User: The target is the SUI1 domain-containing protein from Monilinia.

Target sequence: MLPPIKMEQVENLKTVDPFADAGDVDLKSTNKIHIRSQQVSGPTKRDKEGNVKPRLVTTISGLPDRFDKKKILQFIKKKLACAGTIINDETWGEVIQLQGDLREEVQDFVSDRNGLELSRDLIVLH

Starting binder: SRKERLKRRIRRYIKYLKLNGGNGDDIDFLEIMLDSDNNSYESLLDEAEELAEKLKKKMKKRQ

All structures and binding effects here are computed estimates, not measurements.

In the first round, what follows from changing the binder's L to K at position 44 and E to K at position 47?

Model: Predicted affinity decreases sharply, and no reliable pose emerges. These third-helix residues originally meet the target's T85 and K77, respectively. Lysine at 47 plausibly turns a salt bridge into repulsion. The starting binder remains the working design.

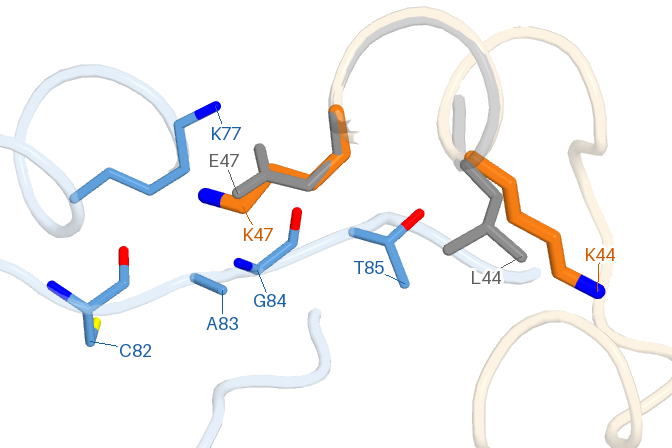
L to K at position 44 and E to K at position 47, overlaid on the earlier pose near target K77 and T85, with old side chains gray, new ones orange and target residues blue. In every panel, a dashed line is a polar contact in that particular model; the text goes by what most predictions agree on, which may be fewer bonds.

User: What about D to N at position 26 and D to E at position 28, in the second helix?

Model: Predicted affinity is essentially unchanged, so neither is kept. Position 26 still only grazes target A83. The longer E28 retains the salt bridge to target R55 and adds one to K45, without evident benefit.

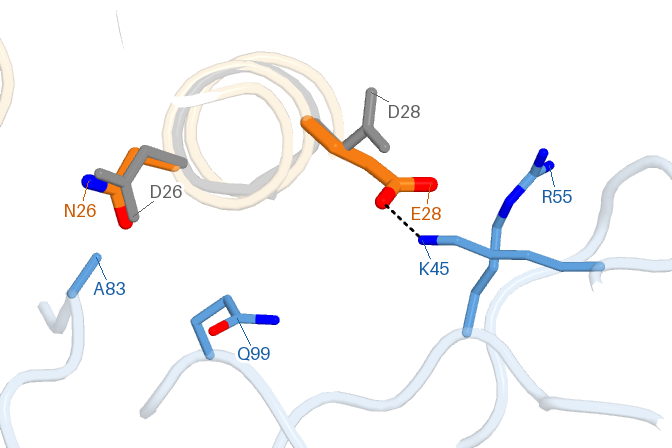
D to N at position 26 and D to E at position 28, near target K45, R55 and A83.

User: And I to Y at position 32 with E to T at position 47?

Model: The modelled interface improves greatly, and both enter the working design. Y32 rests against target V40, as isoleucine did. T47 trades the salt bridge for hydrogen bonds to target K77 and the G84 backbone. The binder's loop residues N38 and S40 also gain backbone pairing with target N88 and I86. A shorter residue at 47 may let the binder settle closer, though neither substitution is tested alone.

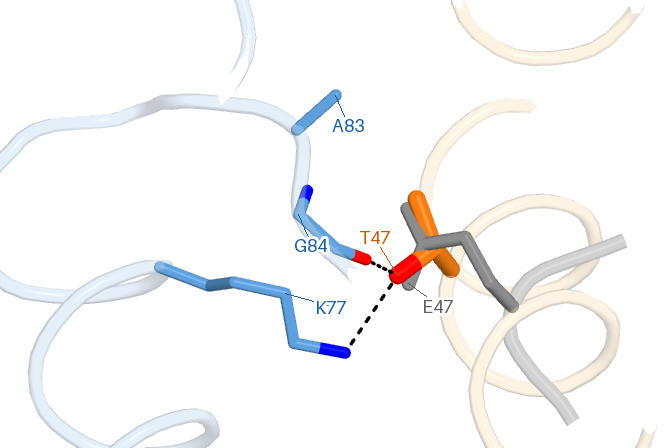
E to T at position 47, with target K77, A83 and G84.

User: Next, F to I at position 29 and S to L at position 40?

Model: The predicted effect is strongly negative, leaving no dependable pose, and both are dropped. Binder F29 lies across target V57, A83 to T85 and Q97 to Q99, a patch isoleucine probably cannot cover. Leucine might also disturb the loop beside target I86.

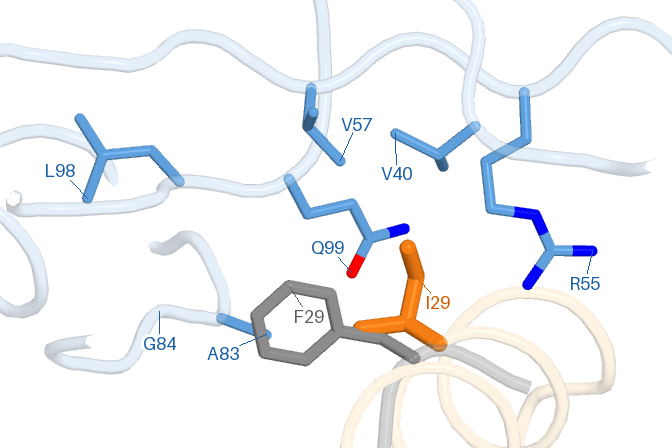
F to I at position 29, with target V57, A83, G84 and Q99.

User: How about G to E at position 24 and M to F at position 33?

Model: Predicted affinity increases, and both carry forward. Methionine touched only target T85, whereas F33 also reaches V57, I87 and Q97 on the target's strands. Position 24 stays marginal beside target K45, so the ring's broader packing is the likelier, unproven, cause.

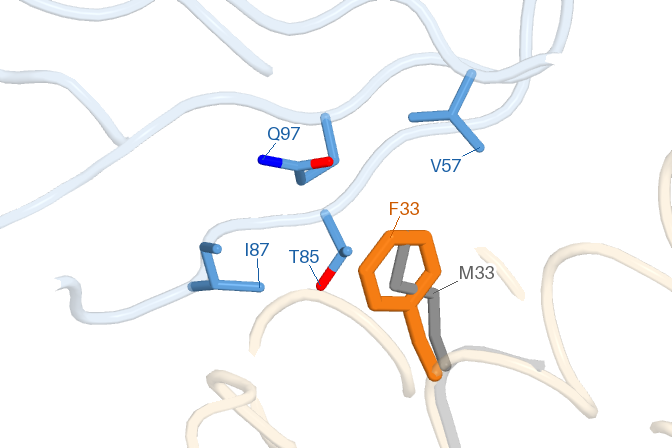
M to F at position 33, with target V57, T85, I87 and Q97.

User: What if F goes back to M at position 33, with L to I at position 44?

Model: The modelled interface deteriorates badly, so the working design stands. M33 gives up target V57 and I87. I44 still touches target T85 but loses its backbone hydrogen bond there, and the binder's loop sheds hydrogen bonds too.

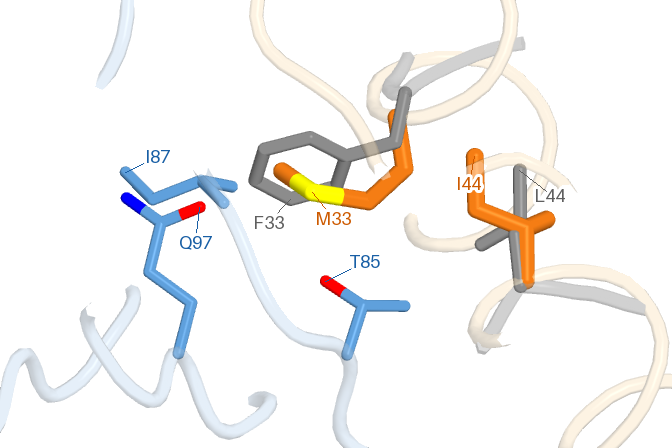
F to M at position 33 and L to I at position 44, with the old binder overlaid on the new pose near target T85 and I87.

User: And D to T at position 25 with D to Y at position 26?

Model: Predicted affinity decreases steeply, and neither stays. T25 replaces salt bridges to target K45 and K53 with a hydrogen bond to K53. Y26 gains contacts with target A81 to A83 and Q99, which apparently cannot offset the lost charge pairing.

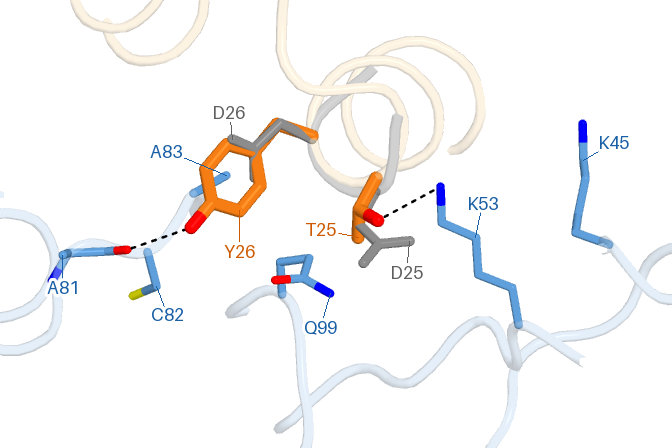
D to T at position 25 and D to Y at position 26, near target K45, K53 and A81 to A83.

User: What comes of F to H at position 29 and L to R at position 44?

Model: The predicted effect is severely negative, with no trustworthy pose, so both are discarded. A polar ring replaces phenylalanine on the target patch around G84, and a charge replaces leucine against target T85. Either could disrupt the packing.

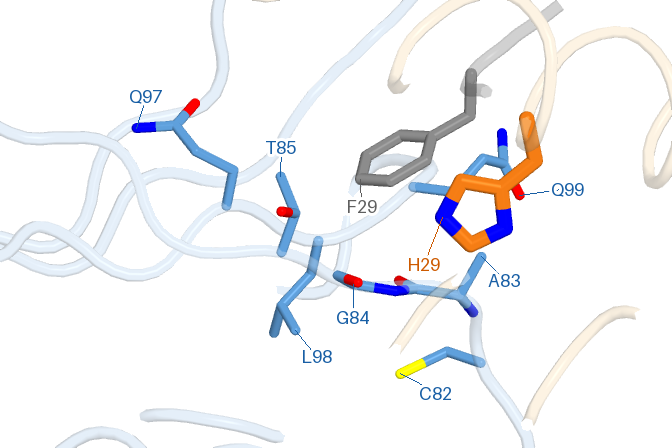
F to H at position 29, overlaid on the earlier pose near target A83 to T85 and Q97 to Q99.

User: Now D to A at position 28 and S to D at position 40?

Model: The modelled interface improves, and the working design takes both. D40 keeps the backbone pairing with target I86 and adds a salt bridge to K70. A28 forfeits its own salt bridges but still touches target R55, which now pairs with binder D25 in place of target K53. That rearrangement may make the acid at 28 dispensable.

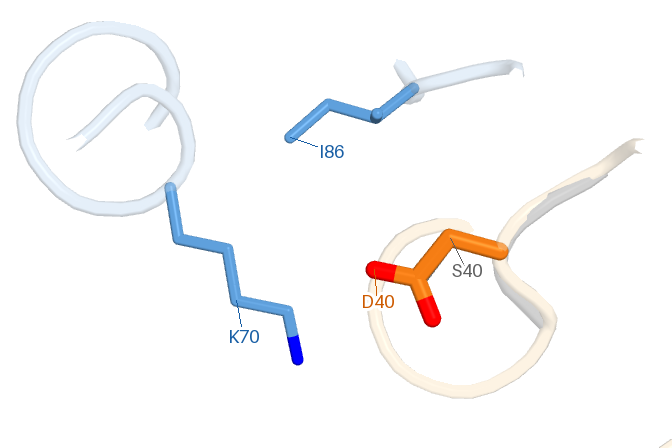
S to D at position 40, with target K70 and I86.

User: What about N to D at position 38 and D to L at position 40?

Model: Predicted affinity decreases drastically, no credible pose remains, and both are set aside. Leucine cannot form the salt bridge to target K70. Aspartate lacks the side-chain donor with which binder N38 can bond to the backbone of target N88.

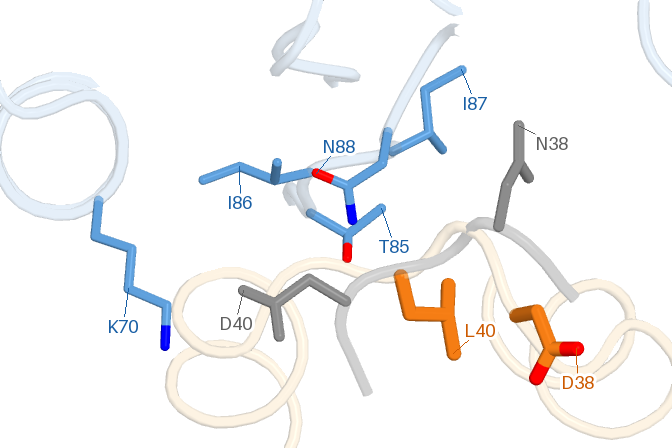
N to D at position 38 and D to L at position 40, overlaid on the earlier pose near target K70, I86 and N88.

User: And A to Y at position 28 with L to I at position 44?

Model: The modelled interface deteriorates markedly, so neither is adopted. Y28 reaches beyond target R55 to the V40 to P43 loop, but I44 nearly loses target T85, and binder N39 loses its hydrogen bond there. Isoleucine's branching may fit poorly at 44, though tyrosine could contribute.

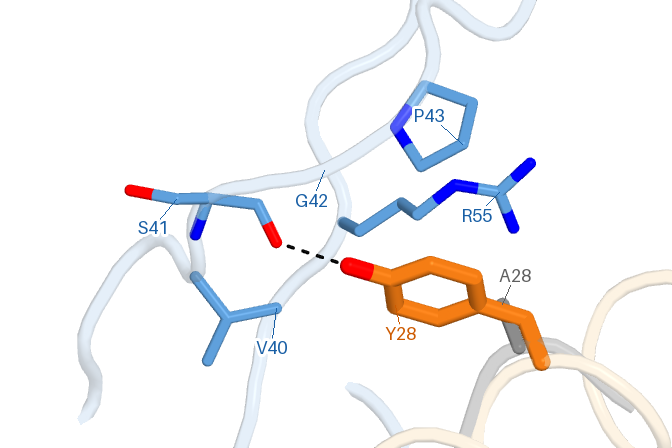
A to Y at position 28, with target V40 to P43 and R55.

User: How do F to L at position 29 and L to I at position 51 fare?

Model: The predicted effect is heavily negative, and both are dropped. L29 retains only target A83 and Q99 from the ring's broad footprint, and binder F33 loses target V57 and I87. Position 51 merely brushes target A83 either way, pointing to the missing ring as the likely cause.

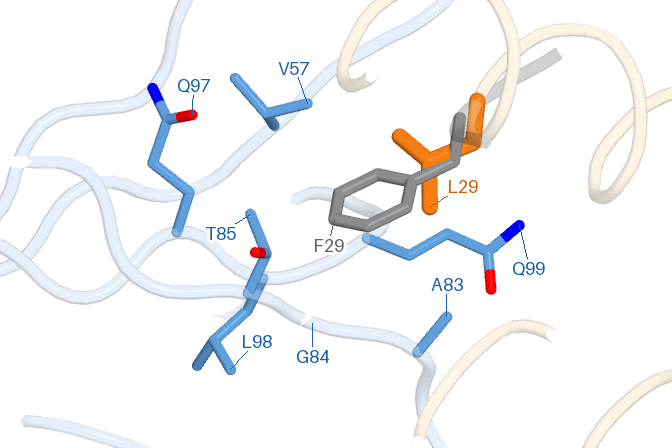
F to L at position 29, with target V57, A83 to T85 and Q97 to Q99.

User: Next, D to P at position 25 and N to S at position 38?

Model: Predicted affinity decreases greatly, leaving the working design as it is. Proline removes the salt bridges to target K45 and R55. S38 loses the hydrogen bonds to target N88 and only skims I87.

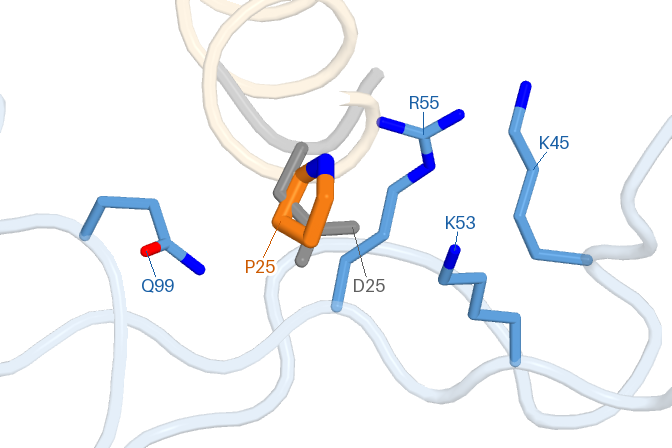
D to P at position 25, with target K45, K53 and R55.

User: What about D to E at position 26 and N to V at position 39?

Model: The predicted effect is neutral, and neither is retained. Position 26 goes from faint contact to no steady contact. In the loop, V39 swaps a hydrogen bond to target T85 for packing, perhaps an even trade, while binder D40 now sits near the like-charged target E94.

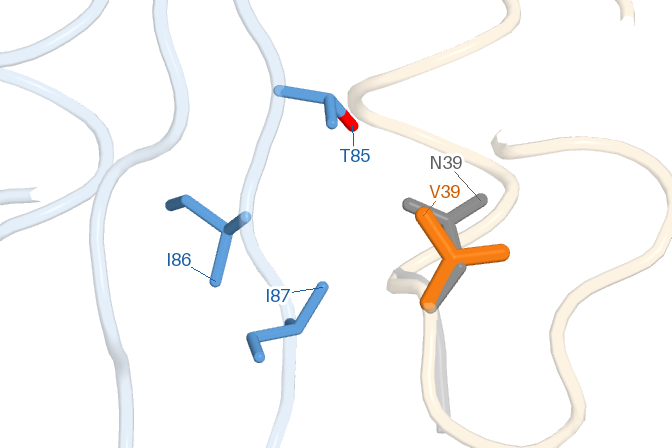
N to V at position 39, with target T85 to I87.

User: And Y to M at position 32 with D to S at position 40?

Model: The modelled interface deteriorates, so both are declined. M32 still meets target V40, and S40 still pairs with target I86. The lost salt bridge to target K70 is the clearest explanation, although losing tyrosine may matter too.

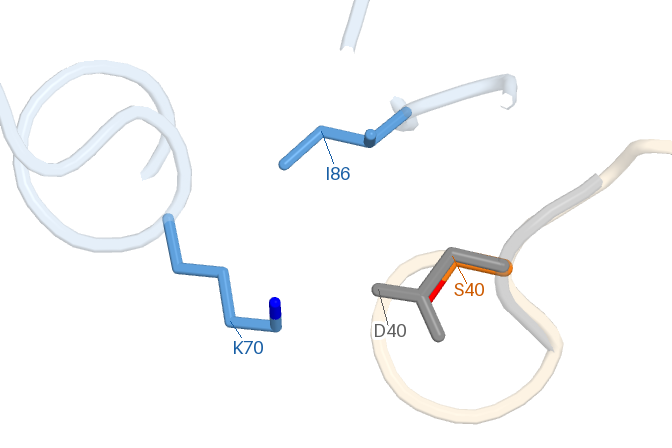
D to S at position 40, with target K70 and I86.

User: What follows from F to H at position 29 with N to S at position 38?

Model: Predicted affinity decreases sharply, with no convincing pose, and neither carries forward. The pair probably weakens both the ring packing around target G84 and the loop's hold on target N88.

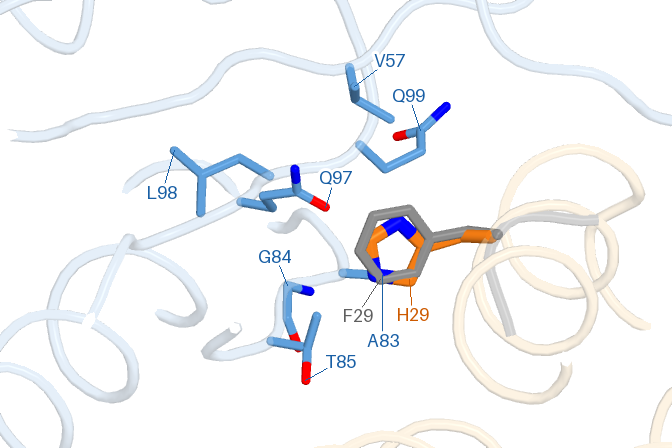
F to H at position 29, with target V57, A83 to T85 and Q97 to Q99.

User: How about L to N at position 44 and E to V at position 50?

Model: The predicted effect is strongly negative, and both are discarded. N44 hydrogen-bonds to target T85 instead of packing, and V50 loses the salt bridge to target K77. Binder D46 picks up that lysine, but binder N38 loses its backbone pairing, suggesting a less favorable seating.

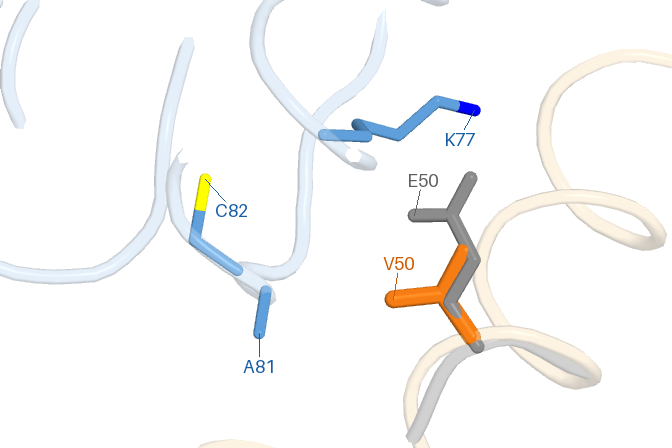
E to V at position 50, with the old binder overlaid on the new pose near target K77, A81 and C82.

User: And E to D at position 24 with A to R at position 28?

Model: Predicted affinity decreases, so neither stays. The previously marginal position 24 now touches target K45. R28 lies against target K45 and R55, where alanine touched only R55, and repulsion between the arginines is a plausible cost.

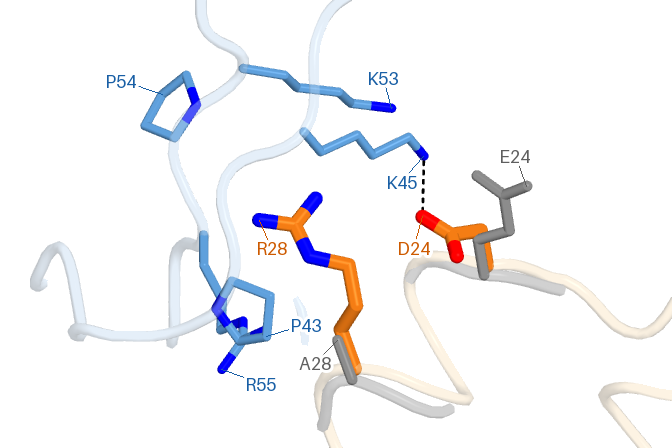
E to D at position 24 and A to R at position 28, near target K45 and R55.

User: What about D to G at position 26 and A to I at position 28?

Model: The modelled interface deteriorates, and both are dropped. G26 loses only faint contacts, I28 adds target P43, and binder E24 gains a salt bridge to target R55. The contacts do not explain the decline, though glycine might destabilize the helix.

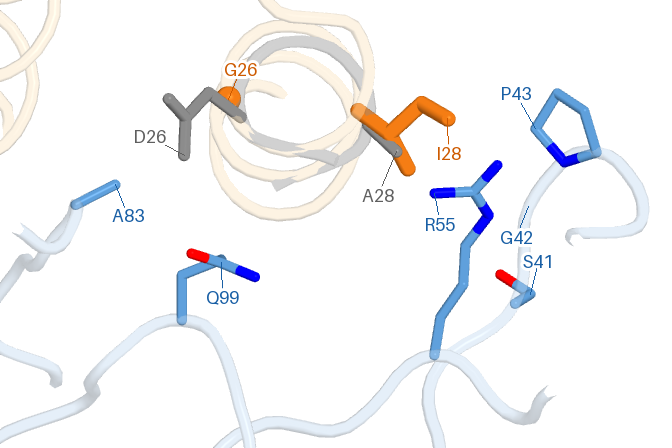
D to G at position 26 and A to I at position 28, near target P43, R55 and A83.

User: Which design is best overall?

Model: The working design from round nine, whose confidently modelled interface is far better than the start's. It carries E24, A28, Y32, F33, D40 and T47.

Its sequence: SRKERLKRRIRRYIKYLKLNGGNEDDIAFLEYFLDSDNNDYESLLDTAEELAEKLKKKMKKRQ

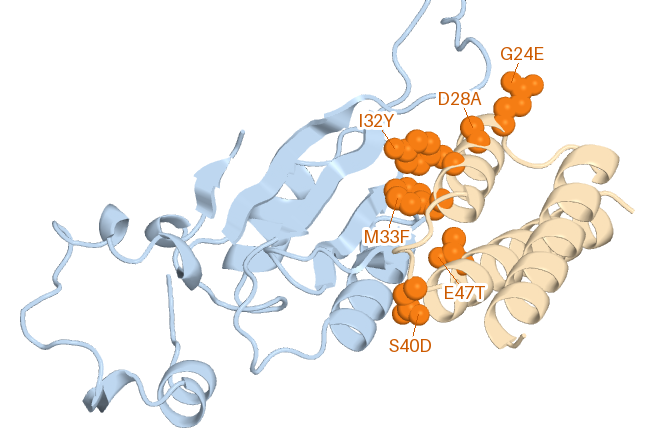
The final complex, with the target pale blue, the binder pale orange and side chains that differ from the start as orange spheres.

User: What does this target want from a binder?

Model: The predictions favor phenylalanines at binder positions 29 and 33, covering the target surface around V57, T85 and Q97, with Y32 against target V40 and L44 against target T85. They favor a loop whose N38 and D40 pair with the backbone of target N88 and I86, and a compact, polar T47 beside target G84. Acids at binder positions 25, 40 and 50 complement the target's K45 and R55, K70, and K77, respectively. Alanine suffices at 28, while 26 and 39 tolerate some change.

Since substitutions come in pairs, individual roles remain inferences. Still, the predictions argue against replacing either phenylalanine, L44 or N38, removing those acids, putting leucine at 40 or bulky side chains at 28, and placing positive charge beside the target's lysines and arginine.